The starting design is a 115-residue nanobody modelled against putative defensin-like protein 187 from Brassicaceae.

Target sequence: MKNSSIMFVLIVVFLISSSENQKMVGEAKQCKTGWACFGEDACKEKCMAKYKGVGTVTYFPFPPETIIIYCECLYDC

Starting nanobody: QVQLVESGGALVQPGGSLRLSCAASGFTDLIAYPRWYRQAPGKEREWVAGMDNVINKISYEDSVKGRFTISRDDARNTVYLQMNSLKPEDTAVYYCNVFDEGEYWGQGTQVTVSS

A model of the two together, with the target as the first chain:
Amino acid sequence: MKNSSIMFVLIVVFLISSSENQKMVGEAKQCKTGWACFGEDACKEKCMAKYKGVGTVTYFPFPPETIIIYCECLYDC
Amino acid sequence: QVQLVESGGALVQPGGSLRLSCAASGFTDLIAYPRWYRQAPGKEREWVAGMDNVINKISYEDSVKGRFTISRDDARNTVYLQMNSLKPEDTAVYYCNVFDEGEYWGQGTQVTVSS
């Protein structure tokens, strides 16, 4: 069938175009959000559940009386 | 959206009592670090009391210790400051403060202790 050759060429052109642009199309944008949290396990659990992201805790002074436990959540957006 | 609204400020005689409320809305989780501050005329804003709900620690500025009590009601999403044995030096605008995604402040409630 003549249409088989045209279909084959269109598939090849589509694959070539996709591969040439793949680094722009395939790259995920990274976003960051955060909140005061009750610890590392809570941070990781909420970040995964809400954003499918990776949660890490940081600590910083909250004078005069305490230190904040803060969840930083990195996720594809 | 996050909002903090203080209420309960009034004019009261020395030795009197007041309960301040801070109604919080727009928070998705339990508030970990609620605080009360106050600002007297011509003075800098000063910390009065705070809860660290992560470690269940309550702390007070020395001059209010034994007279003021910070507490919360999770069902109403509200933080309180019970103020007893009020003195003229307690006269100030009282502010609710919360840290979560960032630091949030209410607009304040006026407490005046005068004869």

Residues are numbered sequentially along each chain, not by an antibody scheme. All structures are computed, and every effect on binding is a judgement drawn from a modelled interface, not a measurement.

The nanobody sits mainly against the target's strands and adjoining loops. Its Leu30 and Ala32 (CDR1) and Asn53 and Val54 (CDR2) surround target Phe38. In CDR1, Tyr33 lies against target Ala36, Thr66 and Ile68 and hydrogen-bonds to the Ile69 backbone, Arg35 bonds to the backbone of target Phe62 and Pro63, and Asp29 forms a salt bridge with target Lys46. In CDR3, Phe99 meets target Phe60, Phe62, Ile68 and Tyr70, while Asp100 pairs backbone to backbone with target Ala36. Framework Trp47 rests on target Pro64. This design is the first baseline.

## Variant 1: positions 32 and 33

Ala32→Asp/Tyr33→Ser probably impairs binding severely, and the baseline stands. No reliable pose emerges, so only the old contacts offer clues. Aspartate would put a charge beside target Phe38, and serine cannot cover the largely nonpolar surface under the tyrosine ring. Either could be responsible.

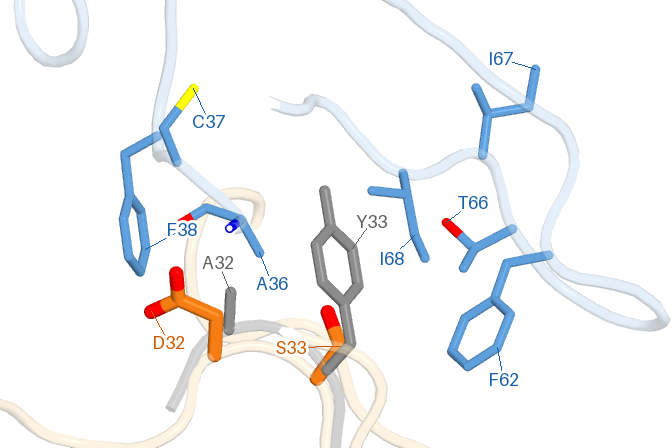
Ala32→Asp/Tyr33→Ser laid onto the earlier pose near target Ala36, Phe38 and Ile68, with old side chains gray, new ones orange and target residues blue. The close-ups each come from a single predicted structure, whose polar contacts are dashed; only those that persist from model to model count as bonds in the text.

## Variant 2: positions 100 and 101

Against the target, the Asp100→Gln/Glu101→Asp form is predicted to outperform the baseline, and replaces it. Gln100 keeps the backbone pairing and adds a side-chain hydrogen bond to the backbone of target Ala36. Asp101 settles against target Trp35, which glutamate only grazed, and binder Asp29 lies closer against target Lys46. A snugger fit along this strand may explain the gain.

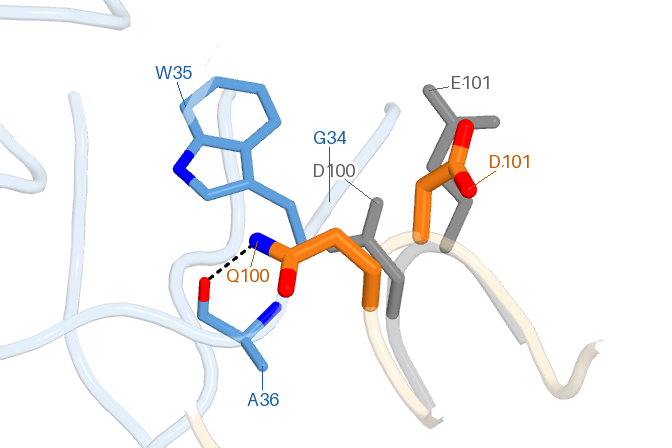
Asp100→Gln/Glu101→Asp beside target Gly34, Trp35 and Ala36.

## Variant 3: positions 30, 32 and 53

Carrying Leu30→Pro/Ala32→Leu/Asn53→Leu, the binder is expected to attach about as firmly as the baseline, which is kept. Leu32 reaches target Ala36 and Cys37 as well as Phe38. However, Pro30 leaves Phe38, Leu53 only brushes it, and binder Asp29 loses its packing against target Lys46. Gains and losses may cancel.

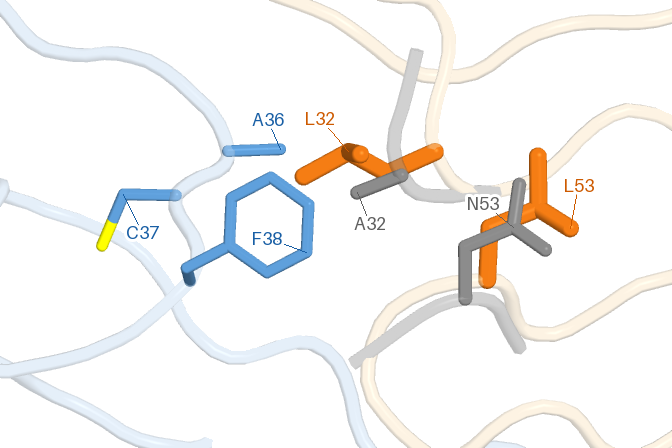
Ala32→Leu and Asn53→Leu near target Ala36, Cys37 and Phe38.

## Variant 4: positions 100 and 102

With Gln100→Thr/Gly102→Lys, predicted binding holds roughly steady, and the baseline is unchanged. Threonine gives up glutamine's extra hydrogen bond but retains the backbone pairing with target Ala36, suggesting that the extra bond is dispensable. Binder Asp101 trades contact with target Trp35 for a backbone hydrogen bond to Tyr70. Neither residue at position 102 engages the target consistently.

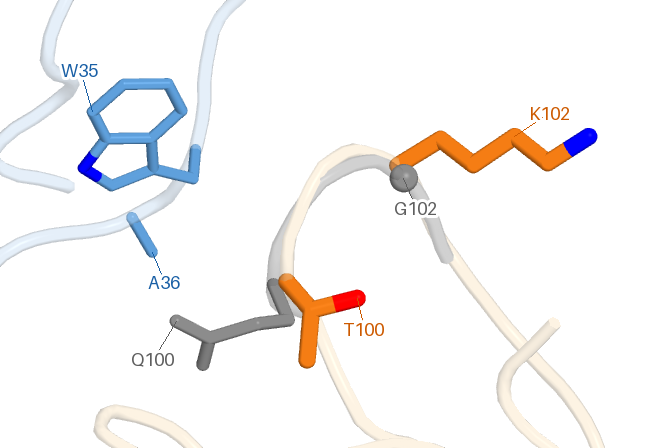
Gln100→Thr/Gly102→Lys with target Trp35 and Ala36.

## Variant 5: positions 30, 32 and 100

If Leu30→Pro/Ala32→Leu/Gln100→Thr is tested, it is predicted to come out ahead, and it becomes the baseline. Leu32 again spans target Ala36, Cys37 and Phe38, a nonpolar patch suited to its side chain, and Thr100 keeps the backbone pairing. Positions 30 and 53 lose their hold on target Phe38, and Asp29 its packing on target Lys46. Each substitution has already appeared in a neutral variant, and the contacts do not explain why this combination does better.

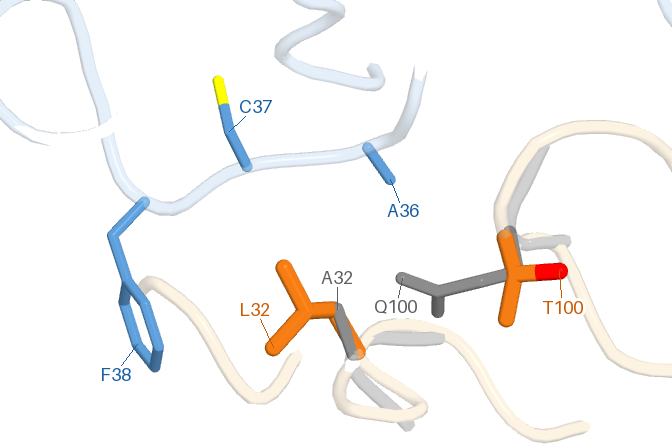
Ala32→Leu and Gln100→Thr near target Ala36, Cys37 and Phe38, with the old binder laid onto the new pose.

## Variant 6: positions 32, 99 and 100

The Leu32→Ile/Phe99→Trp/Thr100→Ser variant is expected to bind far more weakly than the baseline and is discarded. Ile32 and Ser100 preserve their predecessors' contacts. Trp99 stays among the target's aromatic residues but no longer touches Ala36, and binder Glu103 leaves target Phe62. The larger ring may fit poorly, although these modest changes hardly account for so large a drop.

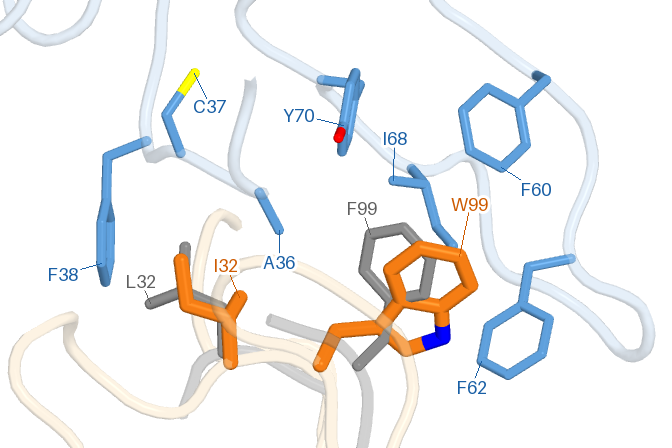
Leu32→Ile and Phe99→Trp among target Ala36, Phe38, Phe60, Phe62, Ile68 and Tyr70.

## Variant 7: positions 29, 35, 59 and 100

Asp29→Gly/Arg35→Phe/Ser59→Arg/Thr100→Ser probably weakens binding greatly and is not retained. The complex cannot be modelled with confidence. Glycine cannot form the salt bridge to target Lys46, and phenylalanine cannot donate arginine's hydrogen bonds to target Phe62, Pro63 and Thr66. Arg59 also replaces a small CDR2 residue bonded to target Glu65. Several polar anchors are thus disturbed together.

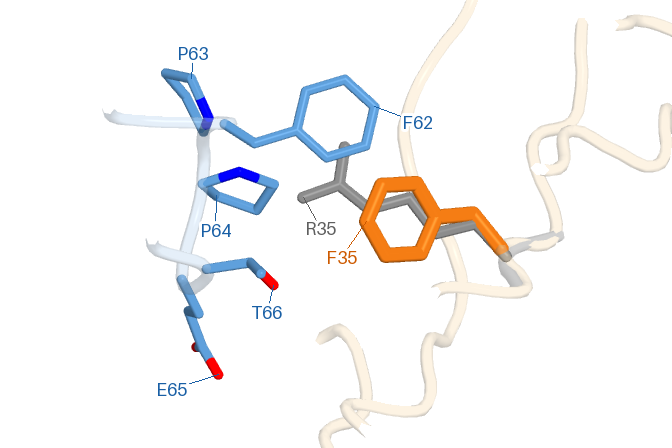
Arg35→Phe laid onto the earlier pose beside target Phe62 to Thr66.

## Variant 8: positions 33, 35, 52 and 101

Against the target, the Tyr33→Asp/Arg35→Tyr/Asp52→Asn/Asp101→Gln form is predicted to fare much worse, leaving the baseline in place. It has no dependable pose. Asp52 only skimmed target Thr66 and Ile67, and Asp101 rested on target Trp35, so suspicion falls more on CDR1. Aspartate would bring charge near target Ile68, and Tyr35 is unlikely to reproduce arginine's hydrogen bonds.

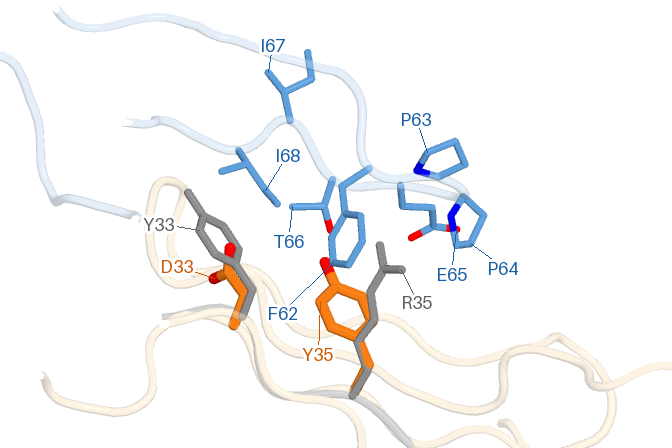
Tyr33→Asp and Arg35→Tyr laid onto the earlier pose along target Phe62 to Ile68.

## Variant 9: positions 54, 99, 100 and 101

Carrying Val54→Thr/Phe99→Trp/Thr100→Ile/Asp101→Glu, the binder is expected to attach far less firmly, so the baseline stays. Thr54 keeps target Phe38 and adds Ile69, Trp99 retains phenylalanine's partners, and Ile100 holds the backbone pairing. Only Glu101 loosens, slipping from target Trp35. The contacts explain little, though Trp99 is common to this variant and variant 6.

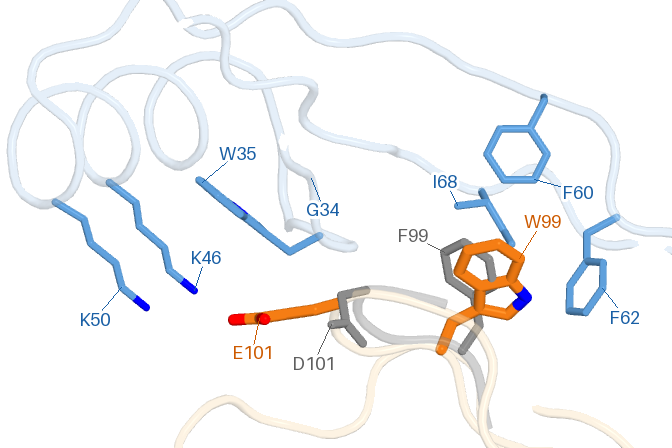
Phe99→Trp and Asp101→Glu with target Trp35, Phe60, Phe62 and Ile68.

## Variant 10: positions 32 and 53

With Leu32→Ala/Asn53→Ser, predicted binding worsens, and the pair is dropped. Alanine still touches target Phe38 but cannot reach Ala36 or Cys37. Binder Ser53 and Pro30 both gain contact with Phe38, apparently without compensating. This supports a role for leucine's reach, although the substitution is not isolated.

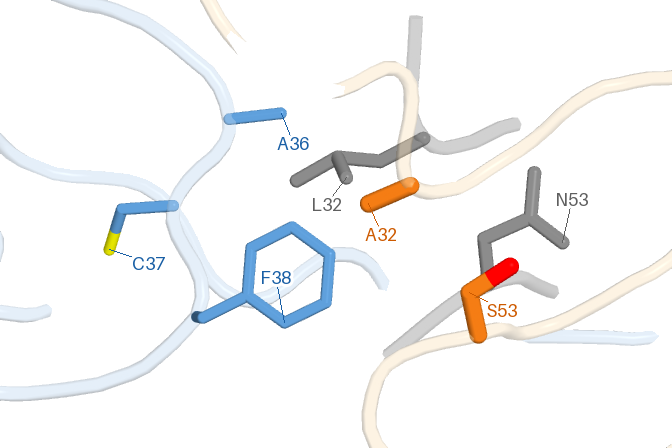
Leu32→Ala/Asn53→Ser beside target Ala36, Cys37 and Phe38.

## Variant 11: positions 30, 52, 53 and 102

If Pro30→Glu/Asp52→Asn/Asn53→Leu/Gly102→Lys is tested, it is predicted to finish ahead, and all four substitutions enter the baseline. Glu30 lies against target Phe38, plausibly through its methylene groups. Asn52, whose amide can donate as well as accept, hydrogen-bonds to target Thr66, and binder Asp29 gains contact with target Trp35. Leu53 and Lys102 make little or no contact, so positions 30 and 52 are the likelier contributors.

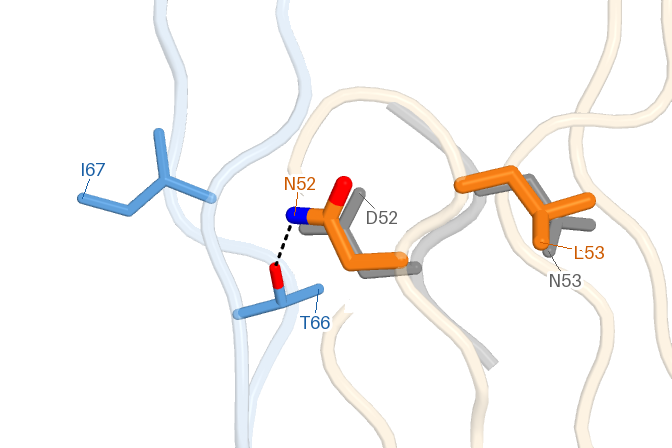
Asp52→Asn and Asn53→Leu near target Thr66 and Ile67.

## Variant 12: positions 32 and 100

The Leu32→Tyr/Thr100→Phe variant is expected to bind more weakly than the baseline and is set aside. Tyr32 touches target Cys37 and Phe38, as leucine does in this baseline, and Phe100 keeps the backbone pairing. Neither ring finds a new partner, while binder Asp29 loses target Trp35 and Tyr33 loses target Thr66. The added bulk may displace CDR1.

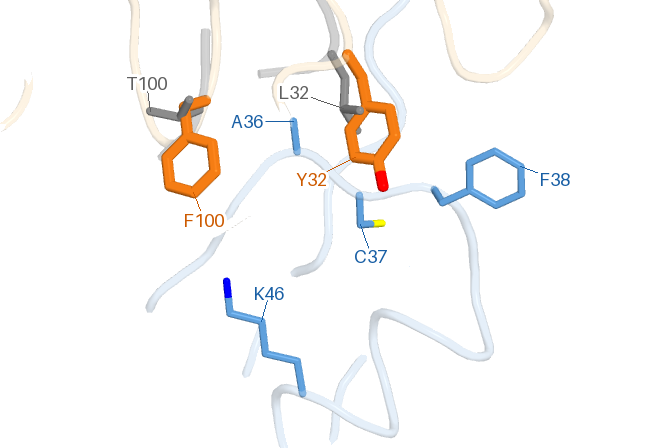
Leu32→Tyr/Thr100→Phe near target Ala36, Cys37, Phe38 and Lys46.

## Variant 13: positions 29, 99 and 100

Asp29→Leu/Phe99→Glu/Thr100→Val probably impairs binding sharply, and the baseline remains. Leu29 touches target Trp35 and Lys46 but forfeits the salt bridge. Glu99 loses target Phe60 and Tyr70 and brings a carboxylate against Phe62 and Ile68, a likely penalty in such nonpolar surroundings. Val100 keeps the backbone pairing, but binder Tyr33 and Glu103 lose target Thr66 and Phe62, respectively.

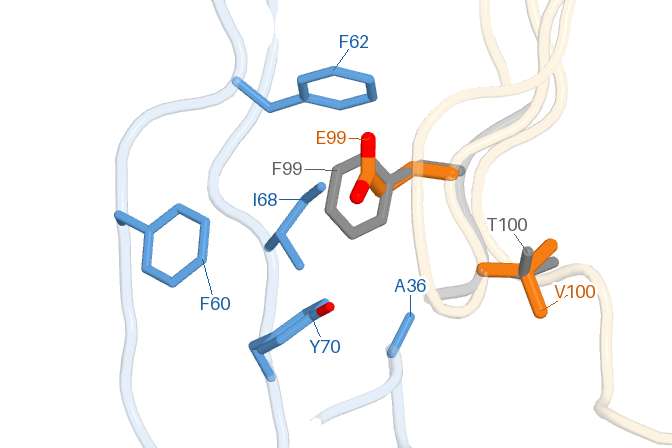
Phe99→Glu and Thr100→Val with target Ala36, Phe60, Phe62, Ile68 and Tyr70.

## Variant 14: positions 32, 35 and 99

Against the target, the Leu32→Gln/Arg35→Leu/Phe99→Tyr form is predicted to perform far below the baseline and is rejected. Its placement is uncertain. Leucine can supply neither Arg35's hydrogen bonds nor the salt bridge that arginine now makes with target Glu65. Gln32 and Tyr99 also introduce polar groups at nonpolar sites, so the cause may be shared.

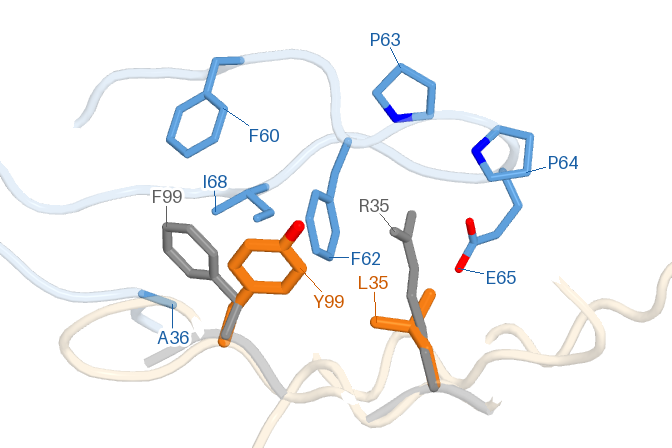
Arg35→Leu and Phe99→Tyr laid onto the earlier pose near target Phe60, Phe62, Glu65 and Ile68.

## Variant 15: positions 35, 59 and 101

Carrying Arg35→His/Ser59→Gly/Asp101→Glu, the binder is expected to attach much less firmly, and the baseline is kept. His35 still rests on target Phe62, but the hydrogen bonds to the Phe62 and Pro63 backbone and the Glu65 salt bridge vanish. Gly59 also loses target Glu65, while Glu101 gains a backbone hydrogen bond to target Tyr70. Packing alone seems insufficient to hold this target loop.

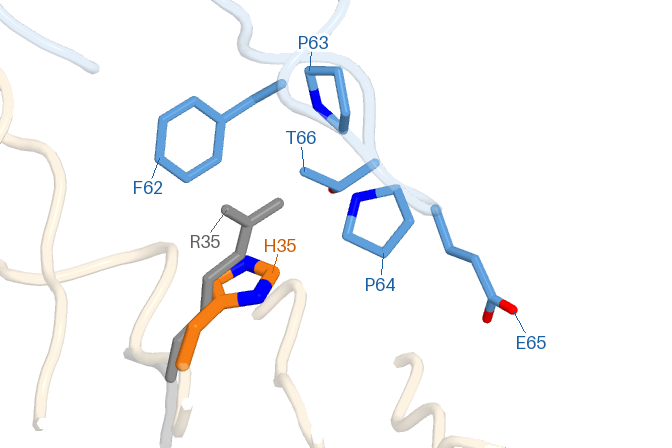
Arg35→His beside target Phe62, Pro63, Pro64, Glu65 and Thr66.

## Variant 16: positions 32, 33, 35 and 50

With Leu32→Tyr/Tyr33→Trp/Arg35→Lys/Gly50→Ser, predicted binding deteriorates greatly, and nothing is carried forward. No trustworthy pose is obtained. Lysine keeps the charge but lacks the broad guanidinium group that lets arginine bond to several partners. The larger Tyr32 and Trp33 may crowd the target's strands, and Ser50 adds bulk in CDR2 near target Glu65.

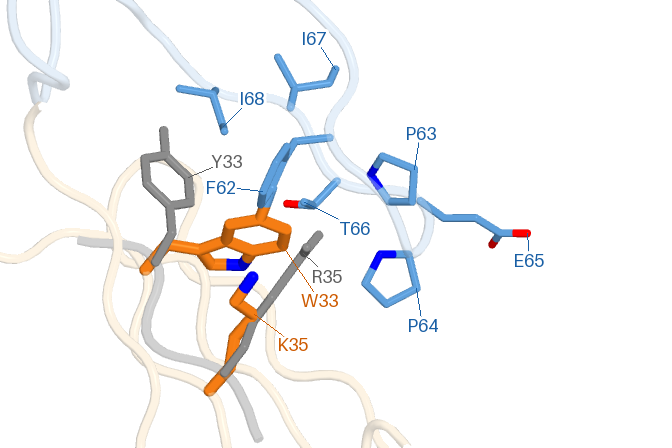
Tyr33→Trp and Arg35→Lys laid onto the earlier pose along target Phe62 to Ile68.

## The final design and the target's preferences

Variant 11 is the best design overall, with a confidently modelled interface and predicted binding far better than at the start. It differs from the starting nanobody by Leu30→Glu/Ala32→Leu/Asp52→Asn/Asn53→Leu/Asp100→Thr/Glu101→Asp/Gly102→Lys.

Final nanobody: QVQLVESGGALVQPGGSLRLSCAASGFTDEILYPRWYRQAPGKEREWVAGMNLVINKISYEDSVKGRFTISRDDARNTVYLQMNSLKPEDTAVYYCNVFTDKEYWGQGTQVTVSS

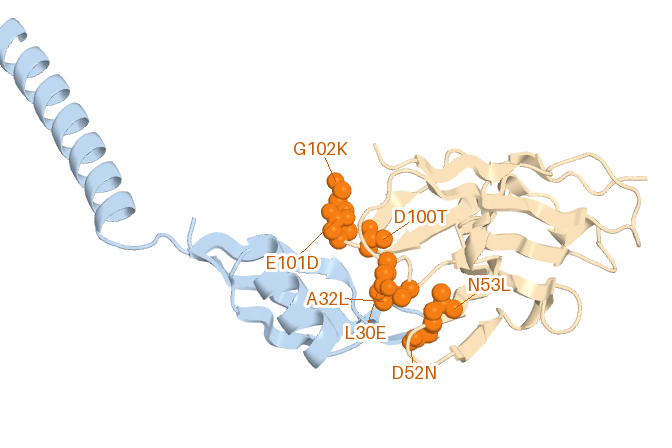
The final complex, with the target pale blue, the binder pale orange and side chains that differ from the start as orange spheres.

The predictions favor a core of binder Tyr33, Arg35 and Phe99. Tyrosine covers target Ala36, Thr66 and Ile68 while bonding to the Ile69 backbone, arginine secures the target's Phe62 to Glu65 segment, and phenylalanine fits among target Phe60, Phe62, Ile68 and Tyr70. Every variant altering one of these fares far worse, although always with other substitutions present.

Around this core, they favor leucine at binder position 32 against target Cys37 and Phe38, with Glu30 and Val54 also touching Phe38. An acidic residue at 29 suits target Lys46, asparagine at 52 suits target Thr66, and serine at 59 suits target Glu65. Position 100 pairs with target Ala36 through its backbone, with threonine or glutamine present in the improved designs, while 53 and 102 appear tolerant.

The predictions argue against charged or bulky residues at binder position 32, against charge or a larger ring at 33 or 99, and against replacing Arg35, even with lysine.